The surface this binder covers is an exposed strand together with a neighbouring stretch of short helix and loop, on a DUF3006 family protein from Halobacteria. The strand offers backbone groups for pairing, while the stretch beside it mixes nonpolar and acidic side chains. The binder is a nanobody (VHH) of 122 residues, and both chains are numbered sequentially, without an antibody numbering scheme.

Target sequence, possibly one domain of the protein: MSTYTAVVDRIVDGETAVLLLEESDGHDTQLDLPAGDLPTDAQREGAVLTVTLVDGAVTSIQYQPTATHERRESAQKRLDRLSTPLRERNEESADDGAEHDS

Starting nanobody: QVQLVESGGGSVQAGGSLRLSCAASGSGLVSLRMGWYRQAPGKQRELVAAINKDGSANYADFVKGRFTISRDNAKNTVYLQMNSLKPEDTAVYYCKAIAYPSDNPDEVYVYWGQGTQVTVSS

The predicted pose of the binder on its target:
């Protein structure tokens, strides 16, 4: 029995969900399944899931709405920092275009 | 909690027909989405057809109107009528069921059958 955090990377043609299963060594494994097999509120790009496999077969899928919200907020905060008006960036000495280490 | 038993597989000549059945049994059989997948040797398992509890269905493009999925909710059984069979339809066909617990919309459970062989001779 193996449990993975997964993210819905994309939905192809409204029919196929492409999941990225996050491995402990930092590599992602792609898993495709029908979008309709997901919990209803997880049938969208960016949804965070917990996926359980037994002998290589999916046996349960749990949508994680709190983790989904947290990941979206973190991504939005990074985008907001990159979209800071140029005047503010110059005051922060961003002459070379600041690279932000998250 | 849910067991799936497939039947109806076998050998048939190209152009022929087969009807697969998959019966679900056990506890918690409310609100099942069911479907058929197939796997040929050396290939990945692929969707053939799926049917929701309300009877709405979707099909893989390769089906092209040759297969029909249906269900009998009183028996918790799903059927796949396979017509105009081609040698490329040769595969093990698996039943899959998705259970949606009524009190937890964020969770689904997935059950698989053991598979039934379909062989189509030219």
């Amino acid at each position: 029995m193996s449990t993975y955090t997964a993210v819905v990377d994309r939905i192809v043609d409204g029919e196929t969900a492409v999941l990225l299963l996050e491995e402990s060594d930092g590599h992602d494994t792609q898993l495709d399944l029908p979008a309709g097999d997901l919990p209803t509120d997880a049938q969208r790009e960016g949804a965070v899931l917990t996926v359980t496999l037994v002998d290589g077969a999916v046996t349960s899928i749990q949508y994680q709405p709190t983790a989904t919200h947290e990941r979206r907020e973190s991504a939005q905060k990074r985008l907001d920092r990159l979209s800071t008006p140029l005047r503010e960036r110059n005051e922060e000495s961003a002459d070379d275009g600041a690279e932000h280490d998250s | 909690q849910v067991q799936l038993v497939e039947s109806g597989g076998g050998s048939v000549q190209a152009g022929g027909s087969l009807r697969l059945s998959c019966a679900a049994s056990g506890s918690g059989l409310v609100s099942l989405r069911m479907g058929w997948y197939r796997q040929a040797p050396g290939k990945q398992r692929e969707l053939v057809a799926a049917i929701n509890k309300d009877g709405s269905a979707n099909y893989a493009d390769f089906v092209k109107g040759r297969f029909t999925i249906s269900r009998d909710n009183a028996k918790n059984t799903v059927y796949l009528q396979m017509n105009s069979l081609k040698p490329e339809d040769t595969a093990v066909y698996y039943c899959k069921a998705i259970a949606y617990p009524s009190d937890n919309p964020d969770e689904v459970y997935v059950y698989w059958g053991q598979g039934t062989q379909v062989t189509v001779s030219s």

At the start, the binder's CDR3 runs along the target strand, with Asp106, Val108 and Val110 making backbone hydrogen bonds to the target's Tyr63, Ile61 and Thr59, respectively. The target's Asp37 forms salt bridges with the binder's Arg33 (CDR1) and Lys96 (CDR3), hydrogen-bonds to its framework Tyr37 and rests against its Ile98 (CDR3).

Every structure and verdict here comes from computer prediction, with nothing measured in a laboratory. Each candidate is built from the best design so far, the incumbent, and compared with it. All changes are in the binder.

The first candidate makes Y109Q and V110Q in CDR3, and computed binding stays about level. Gln109 gives up the tyrosine's packing on the target's Ser60, while Gln110 keeps the valine's contacts with the target's Val58 and Thr59. Backbone hydrogen bonds can survive a new side chain, which may explain the tolerance. Neither change is kept.

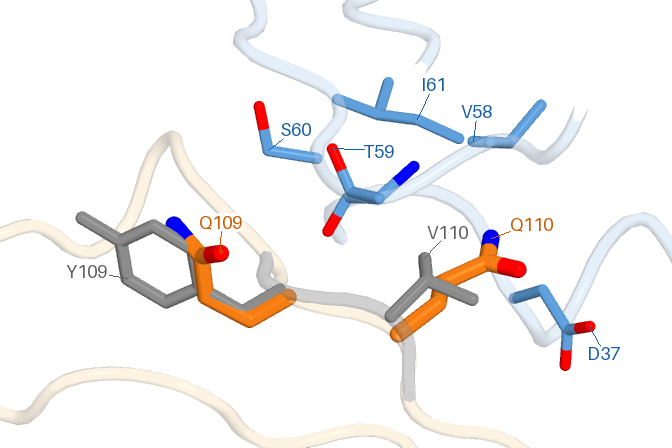
Y109Q and V110Q beside target Val58, Thr59 and Ser60, with old side chains gray, new ones orange and target residues blue. Here and below, any dashes link polar atoms that lie close in one sampled model; a bond that most other predictions lack is treated as absent in the text.

With R33L and P105Y, the modelled interaction gets weaker. The binder's new Leu33 still touches the target's Gly36 but cannot form a salt bridge with Asp37, and the binder's Tyr100 loses its hydrogen bond to the Gly36 backbone. CDR3 position 105 only grazes the target with either residue, so the missing charge is the likelier cause. The incumbent stays.

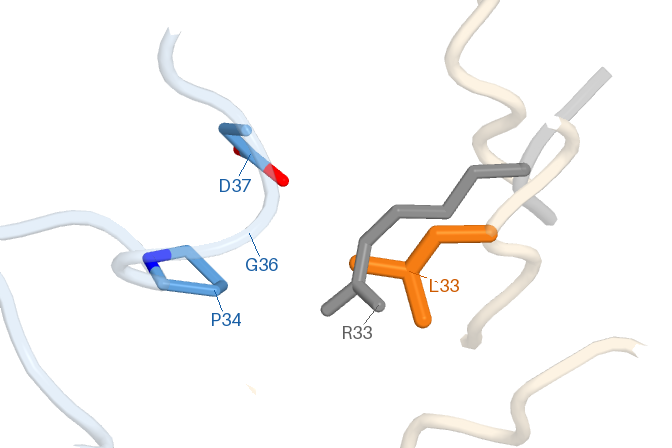
R33L near target Pro34, Gly36 and Asp37.

Pairing D106S with V108L sends computed binding sharply down. Asp106 had lain against the target's Tyr63, and Val108 against its Pro39 and Ile61. The candidate has no reliably predicted placement on the target, so there are no new contacts to explain the loss or divide the blame. It is dropped.

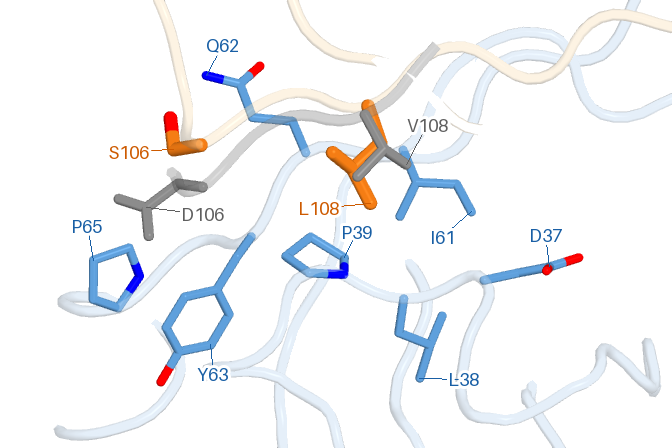
D106S and V108L with target Pro39, Ile61, Gln62 and Tyr63.

R33W with Y109F weakens the modelled interaction and is set aside. Phe109 packs on the target's Ser60 just as tyrosine did. Trp33 lies on the target's Pro34 instead of Gly36, the salt bridge to Asp37 disappears, and the binder's Val108 slips off the target's Ile61. A large ring seems a poor substitute for a positive charge here.

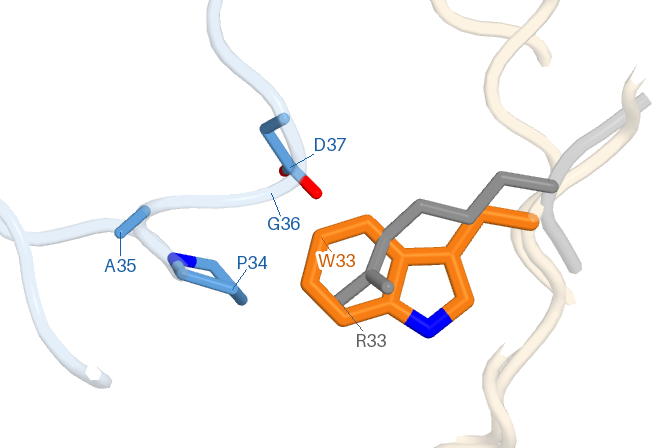
R33W beside target Pro34, Gly36 and Asp37.

N104S and D106Y, both in CDR3, leave computed binding essentially unchanged. Position 104 loses only a glancing contact with the target's Gln62. Tyr106 keeps the backbone bond to the target's Tyr63, reaches Pro65 and removes a negative charge from near Asp41, but the backbone bond to Gln62 goes. Gains and losses may cancel, and the incumbent stands.

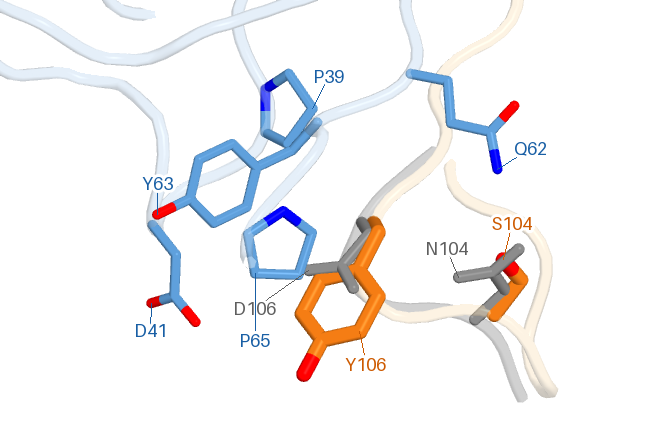
N104S and D106Y near target Asp41, Gln62, Tyr63 and Pro65.

Under I98K and D106V, the modelled interaction becomes far weaker. Ile98 had packed on the target's Asp37 and Asp106 on its Tyr63, but the new complex is too uncertain to read. Lysine might seem a natural partner for Asp37, yet it could crowd the binder's Arg33 and Lys96 with more positive charge. Either change may be responsible, and both are discarded.

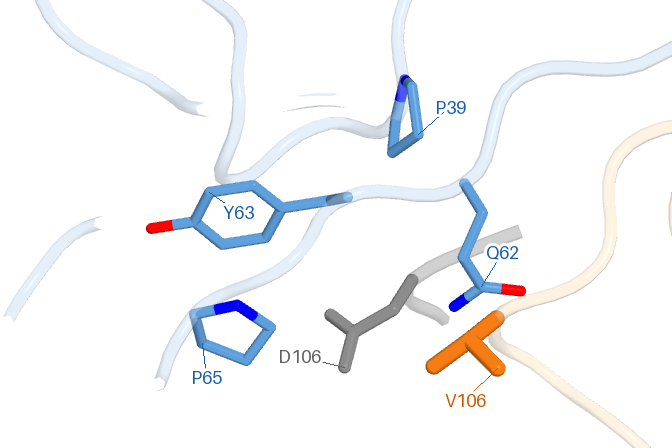
D106V, overlaid on the incumbent's pose, near target Gln62, Tyr63 and Pro65.

The next candidate combines D106N and V110F, and computed binding goes up. Asn106 keeps the backbone bond to the target's Tyr63 and adds packing on Pro65, shedding both the charge near Asp41 and the bond to Gln62. Phe110 retains the valine's contacts and extends to the target's Asp37 and Ile61. Less repulsion and broader packing are both plausible contributors. This becomes the incumbent.

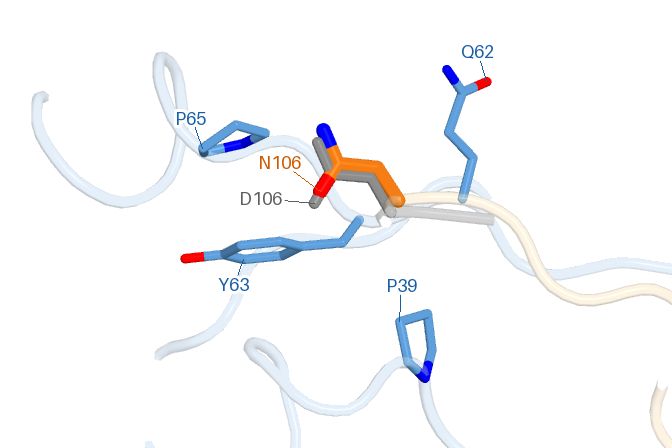
D106N beside target Gln62, Tyr63 and Pro65.

V108F alone makes no clear difference to the modelled interaction. The ring trades side-chain contact with the target's Ile61 for Asp37 and Leu38, keeping Pro39 and the backbone bond. Meanwhile the binder's Tyr37 and Tyr100 lose their hydrogen bonds and its Leu47 leaves the target's Pro34, perhaps offsetting the gain. Valine remains.

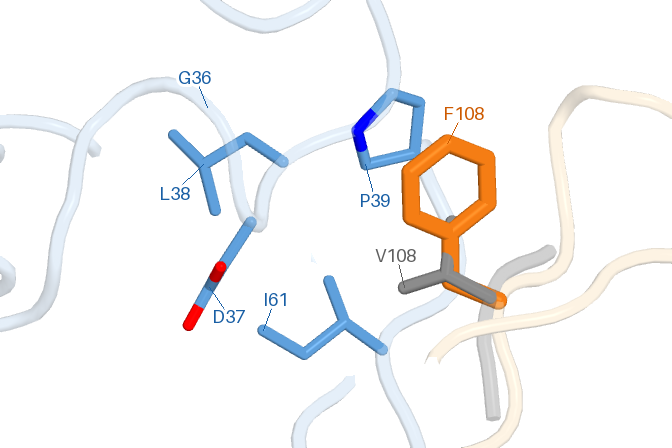
V108F against target Asp37, Leu38, Pro39 and Ile61.

Computed binding goes down with I98Y and V108N. Tyr98 packs on the target's Asp37 as isoleucine did. Asn108 gives up packing on the target's Ile61 and hydrogen-bonds to the backbone of Asp37 and Leu38. The binder's Trp112 gains contacts, but its Tyr37 and Tyr100 lose their hydrogen bonds. New polar bonds must repay the cost of displacing water, and these may not. The pair is rejected.

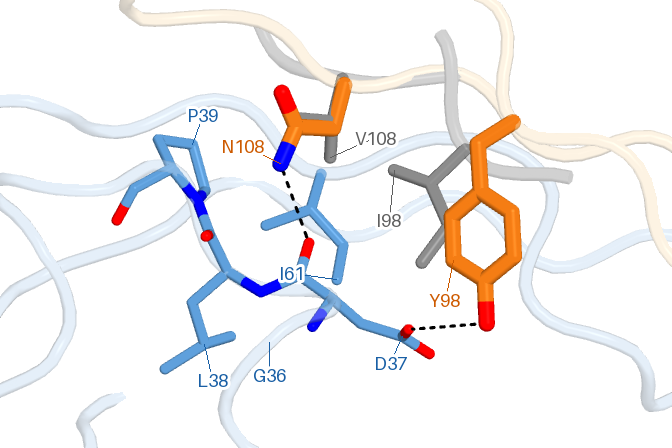
I98Y and V108N around target Asp37, Leu38, Pro39 and Ile61.

Y59K, in CDR2, together with V108P makes the modelled interaction much weaker. The binder's Lys59 only brushes the target's Glu15, where tyrosine had no steady contact. Pro108 still touches the target's Pro39 but loses both packing and backbone bonding with Ile61. Proline has no amide hydrogen to donate, so broken strand pairing is the probable cause. Neither change survives.

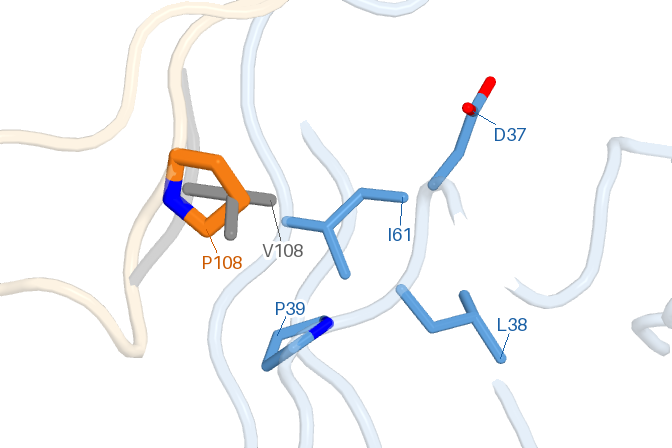
V108P near target Pro39 and Ile61.

V108R and Y109R leave computed binding roughly where it was. Arg108 loses packing on the target's Ile61 but holds the backbone bond and the Pro39 contact, while Arg109 skims Thr59 and Ser60. Hydrogen bonds appear at the target's Gln62 and vanish at its Gly36 and Asp37. Neither arginine finds a salt bridge on this acidic protein, and the incumbent is retained.

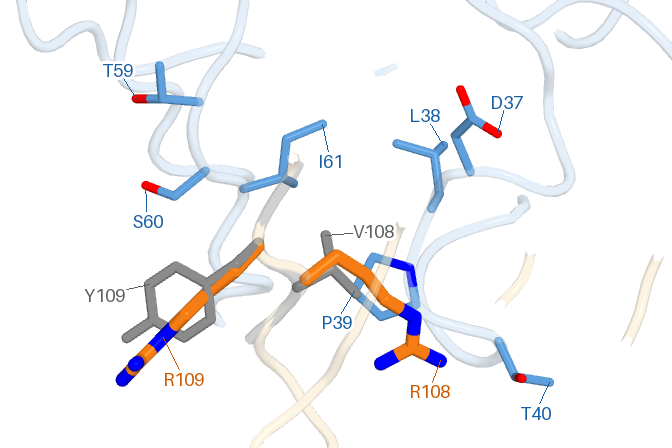
V108R and Y109R beside target Pro39, Thr59, Ser60 and Ile61.

Introducing R33F and K96L lowers computed binding. Both salt bridges to the target's Asp37 are gone: Phe33 scarcely reaches it, and Leu96 makes no lasting contact with the target. Nonpolar groups cannot balance a carboxylate, a likely reason for the decline, although the separate costs are unknown. Both basic residues stay.

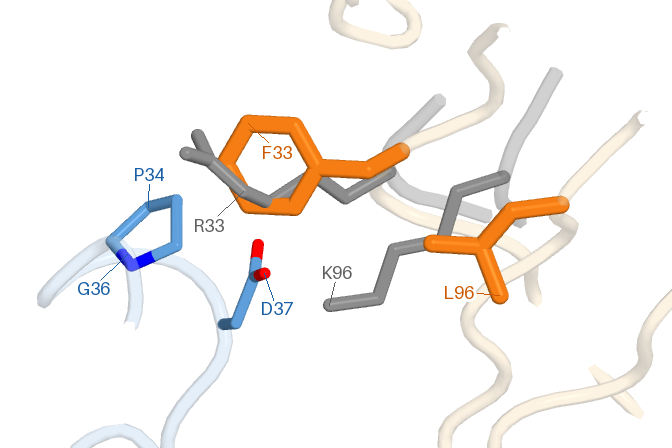
R33F and K96L around target Gly36 and Asp37.

With P105A, the modelled interaction holds steady. Proline and alanine alike only graze the target's Pro39, and the binder's Glu107 loses its packing on the target's Gln62 at no evident cost. Position 105 appears peripheral, and the change is not adopted.

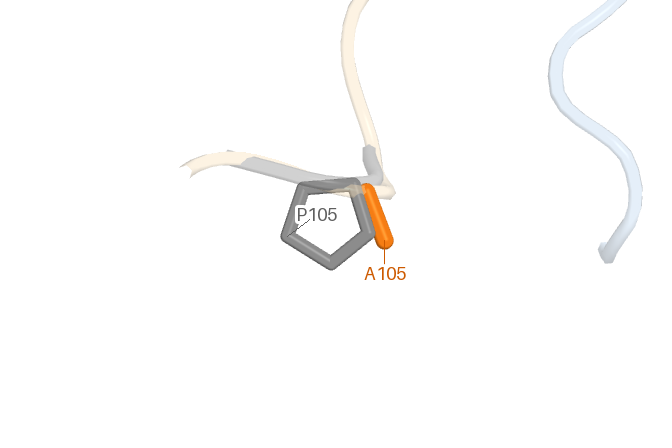
P105A, with no target residue close enough to be drawn.

N104D plus V108W makes the modelled interaction stronger. Asp104, like asparagine, hardly touches the target's Gln62. Trp108 keeps the backbone bond to the target's Ile61 and spreads over Asp37, Leu38 and Pro39. The binder's Tyr100 bond and Asn106's contact with the target's Pro65 are lost, but unlike with phenylalanine, the binder's Tyr37 and Leu47 keep their hold. That may be the advantage, though Asp104 could contribute. Both changes enter the incumbent.

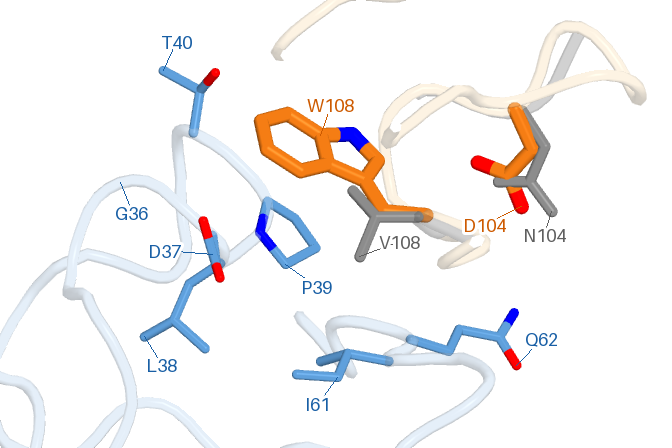
N104D and V108W with target Asp37, Leu38, Pro39, Ile61 and Gln62.

Computed binding falls steeply with R33E and F110S, and no dependable pose emerges. In the incumbent, Arg33 pairs with the target's Asp37, and Phe110 covers the target's Leu33, Asp37, Val58, Thr59 and Ile61. Glutamate would be expected to repel Asp37, and serine is too small to cover that patch. The two effects cannot be separated, and the candidate is dropped.

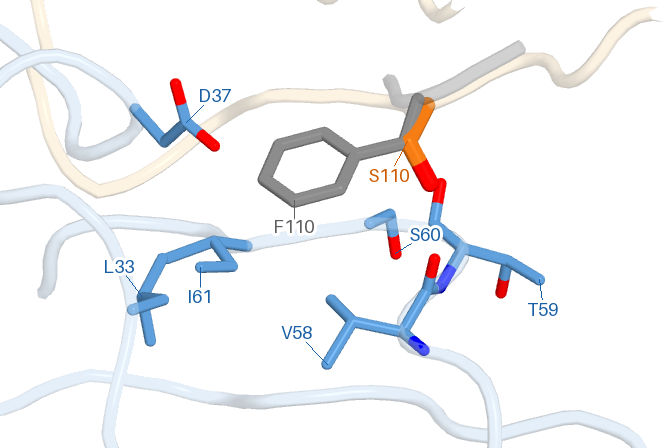
F110S, overlaid on the incumbent's pose, among target Leu33, Asp37, Val58, Thr59 and Ile61.

The single change I98L weakens the modelled interaction. Isoleucine packs on the target's Asp37, whereas leucine makes no steady contact, and new contacts from the binder's Trp112 to the target's Ala57 and Val58 do not compensate. The two side chains differ only in where they branch, which points to shape as the issue. Ile98 is kept.

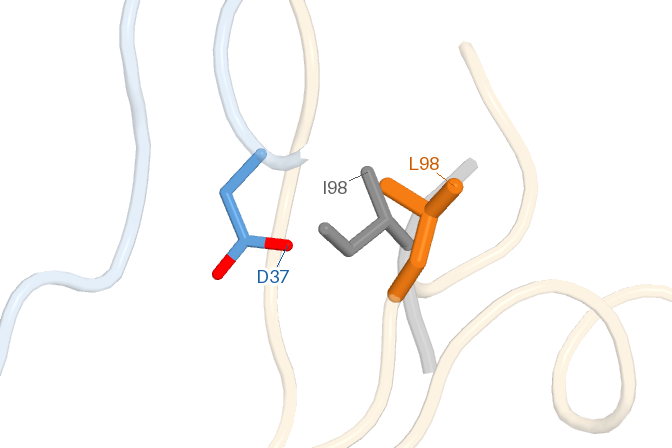
I98L next to target Asp37.

Y109G, on its own, raises computed binding. Glycine gives up the tyrosine's packing on the target's Ser60, but the binder's Glu107 now hydrogen-bonds to that serine and its Tyr37 settles on the target's Pro34. Glutamine and arginine also lost this packing, in pairs that brought no gain, so the benefit may come from the room or flexibility peculiar to glycine. The change is carried forward.

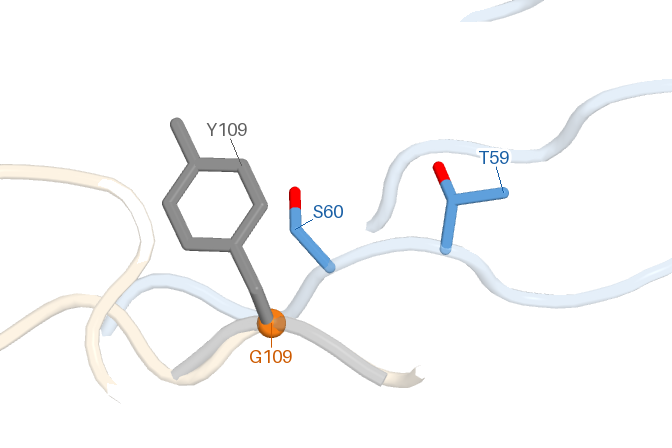
Y109G beside target Thr59 and Ser60.

With D104N and W108E, computed binding drops a long way. Asp104 hydrogen-bonds to the target's Gln62 in the incumbent, while Asn104 barely reaches it. Glu108 keeps the target's Pro39 and the backbone bond to Ile61 but uncovers Asp37 and Leu38, and the binder's Glu107 loses its bond to the target's Ser60. Earlier incumbents carried Asn104, so suspicion falls mainly on replacing a broad ring with an acid near Asp37. The incumbent stays.

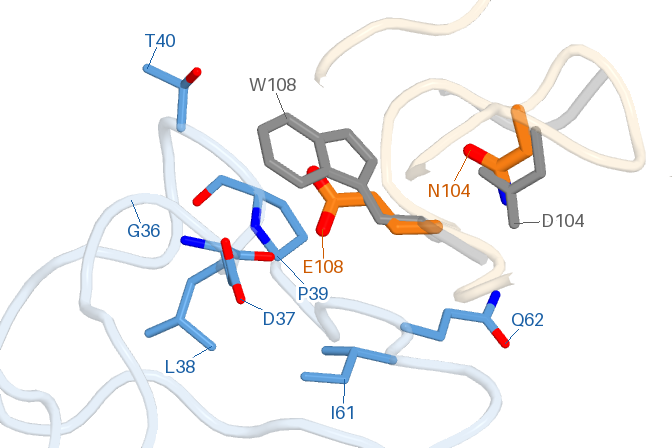
D104N and W108E near target Asp37, Leu38, Pro39 and Gln62.

The best design overall carries N104D, D106N, V108W, Y109G and V110F. Its interface is confidently modelled, and its predicted binding is far stronger than that of the starting nanobody.

Final sequence: QVQLVESGGGSVQAGGSLRLSCAASGSGLVSLRMGWYRQAPGKQRELVAAINKDGSANYADFVKGRFTISRDNAKNTVYLQMNSLKPEDTAVYYCKAIAYPSDDPNEWGFYWGQGTQVTVSS

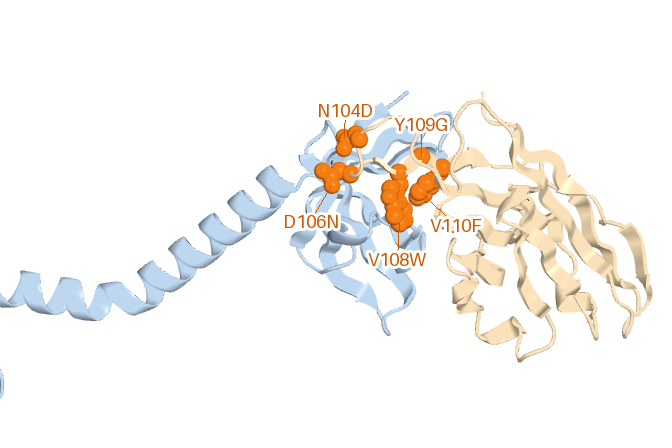
The final complex, with the target pale blue, the binder pale orange and side chains that differ from the start as orange spheres.

The predictions favor a binder that surrounds the target's Asp37 and pairs with the strand next to it. For Asp37, that means positive side chains at binder positions 33 and 96, a hydrogen-bonding tyrosine at 37 and a close-fitting isoleucine at 98. For the strand, it means intact backbone bonds from binder positions 106, 108 and 110 to the target's Tyr63, Ile61 and Thr59.

The preferred side chains are tryptophan at 108, lying over the target's Asp37 to Pro39, and phenylalanine at 110, covering the largely nonpolar patch around its Leu33, Val58 and Ile61. Neutral asparagine at 106 and aspartate at 104 accompany them, though each of these four arrived in a pair. Glycine at 109 helps by itself, and 105 takes proline or alanine equally well.

The predictions argue against removing or reversing the positive charges facing the target's Asp37, and against leucine at binder position 98. On the evidence of paired changes, they also disfavor proline or an acid at 108 and a small polar residue such as serine at 110.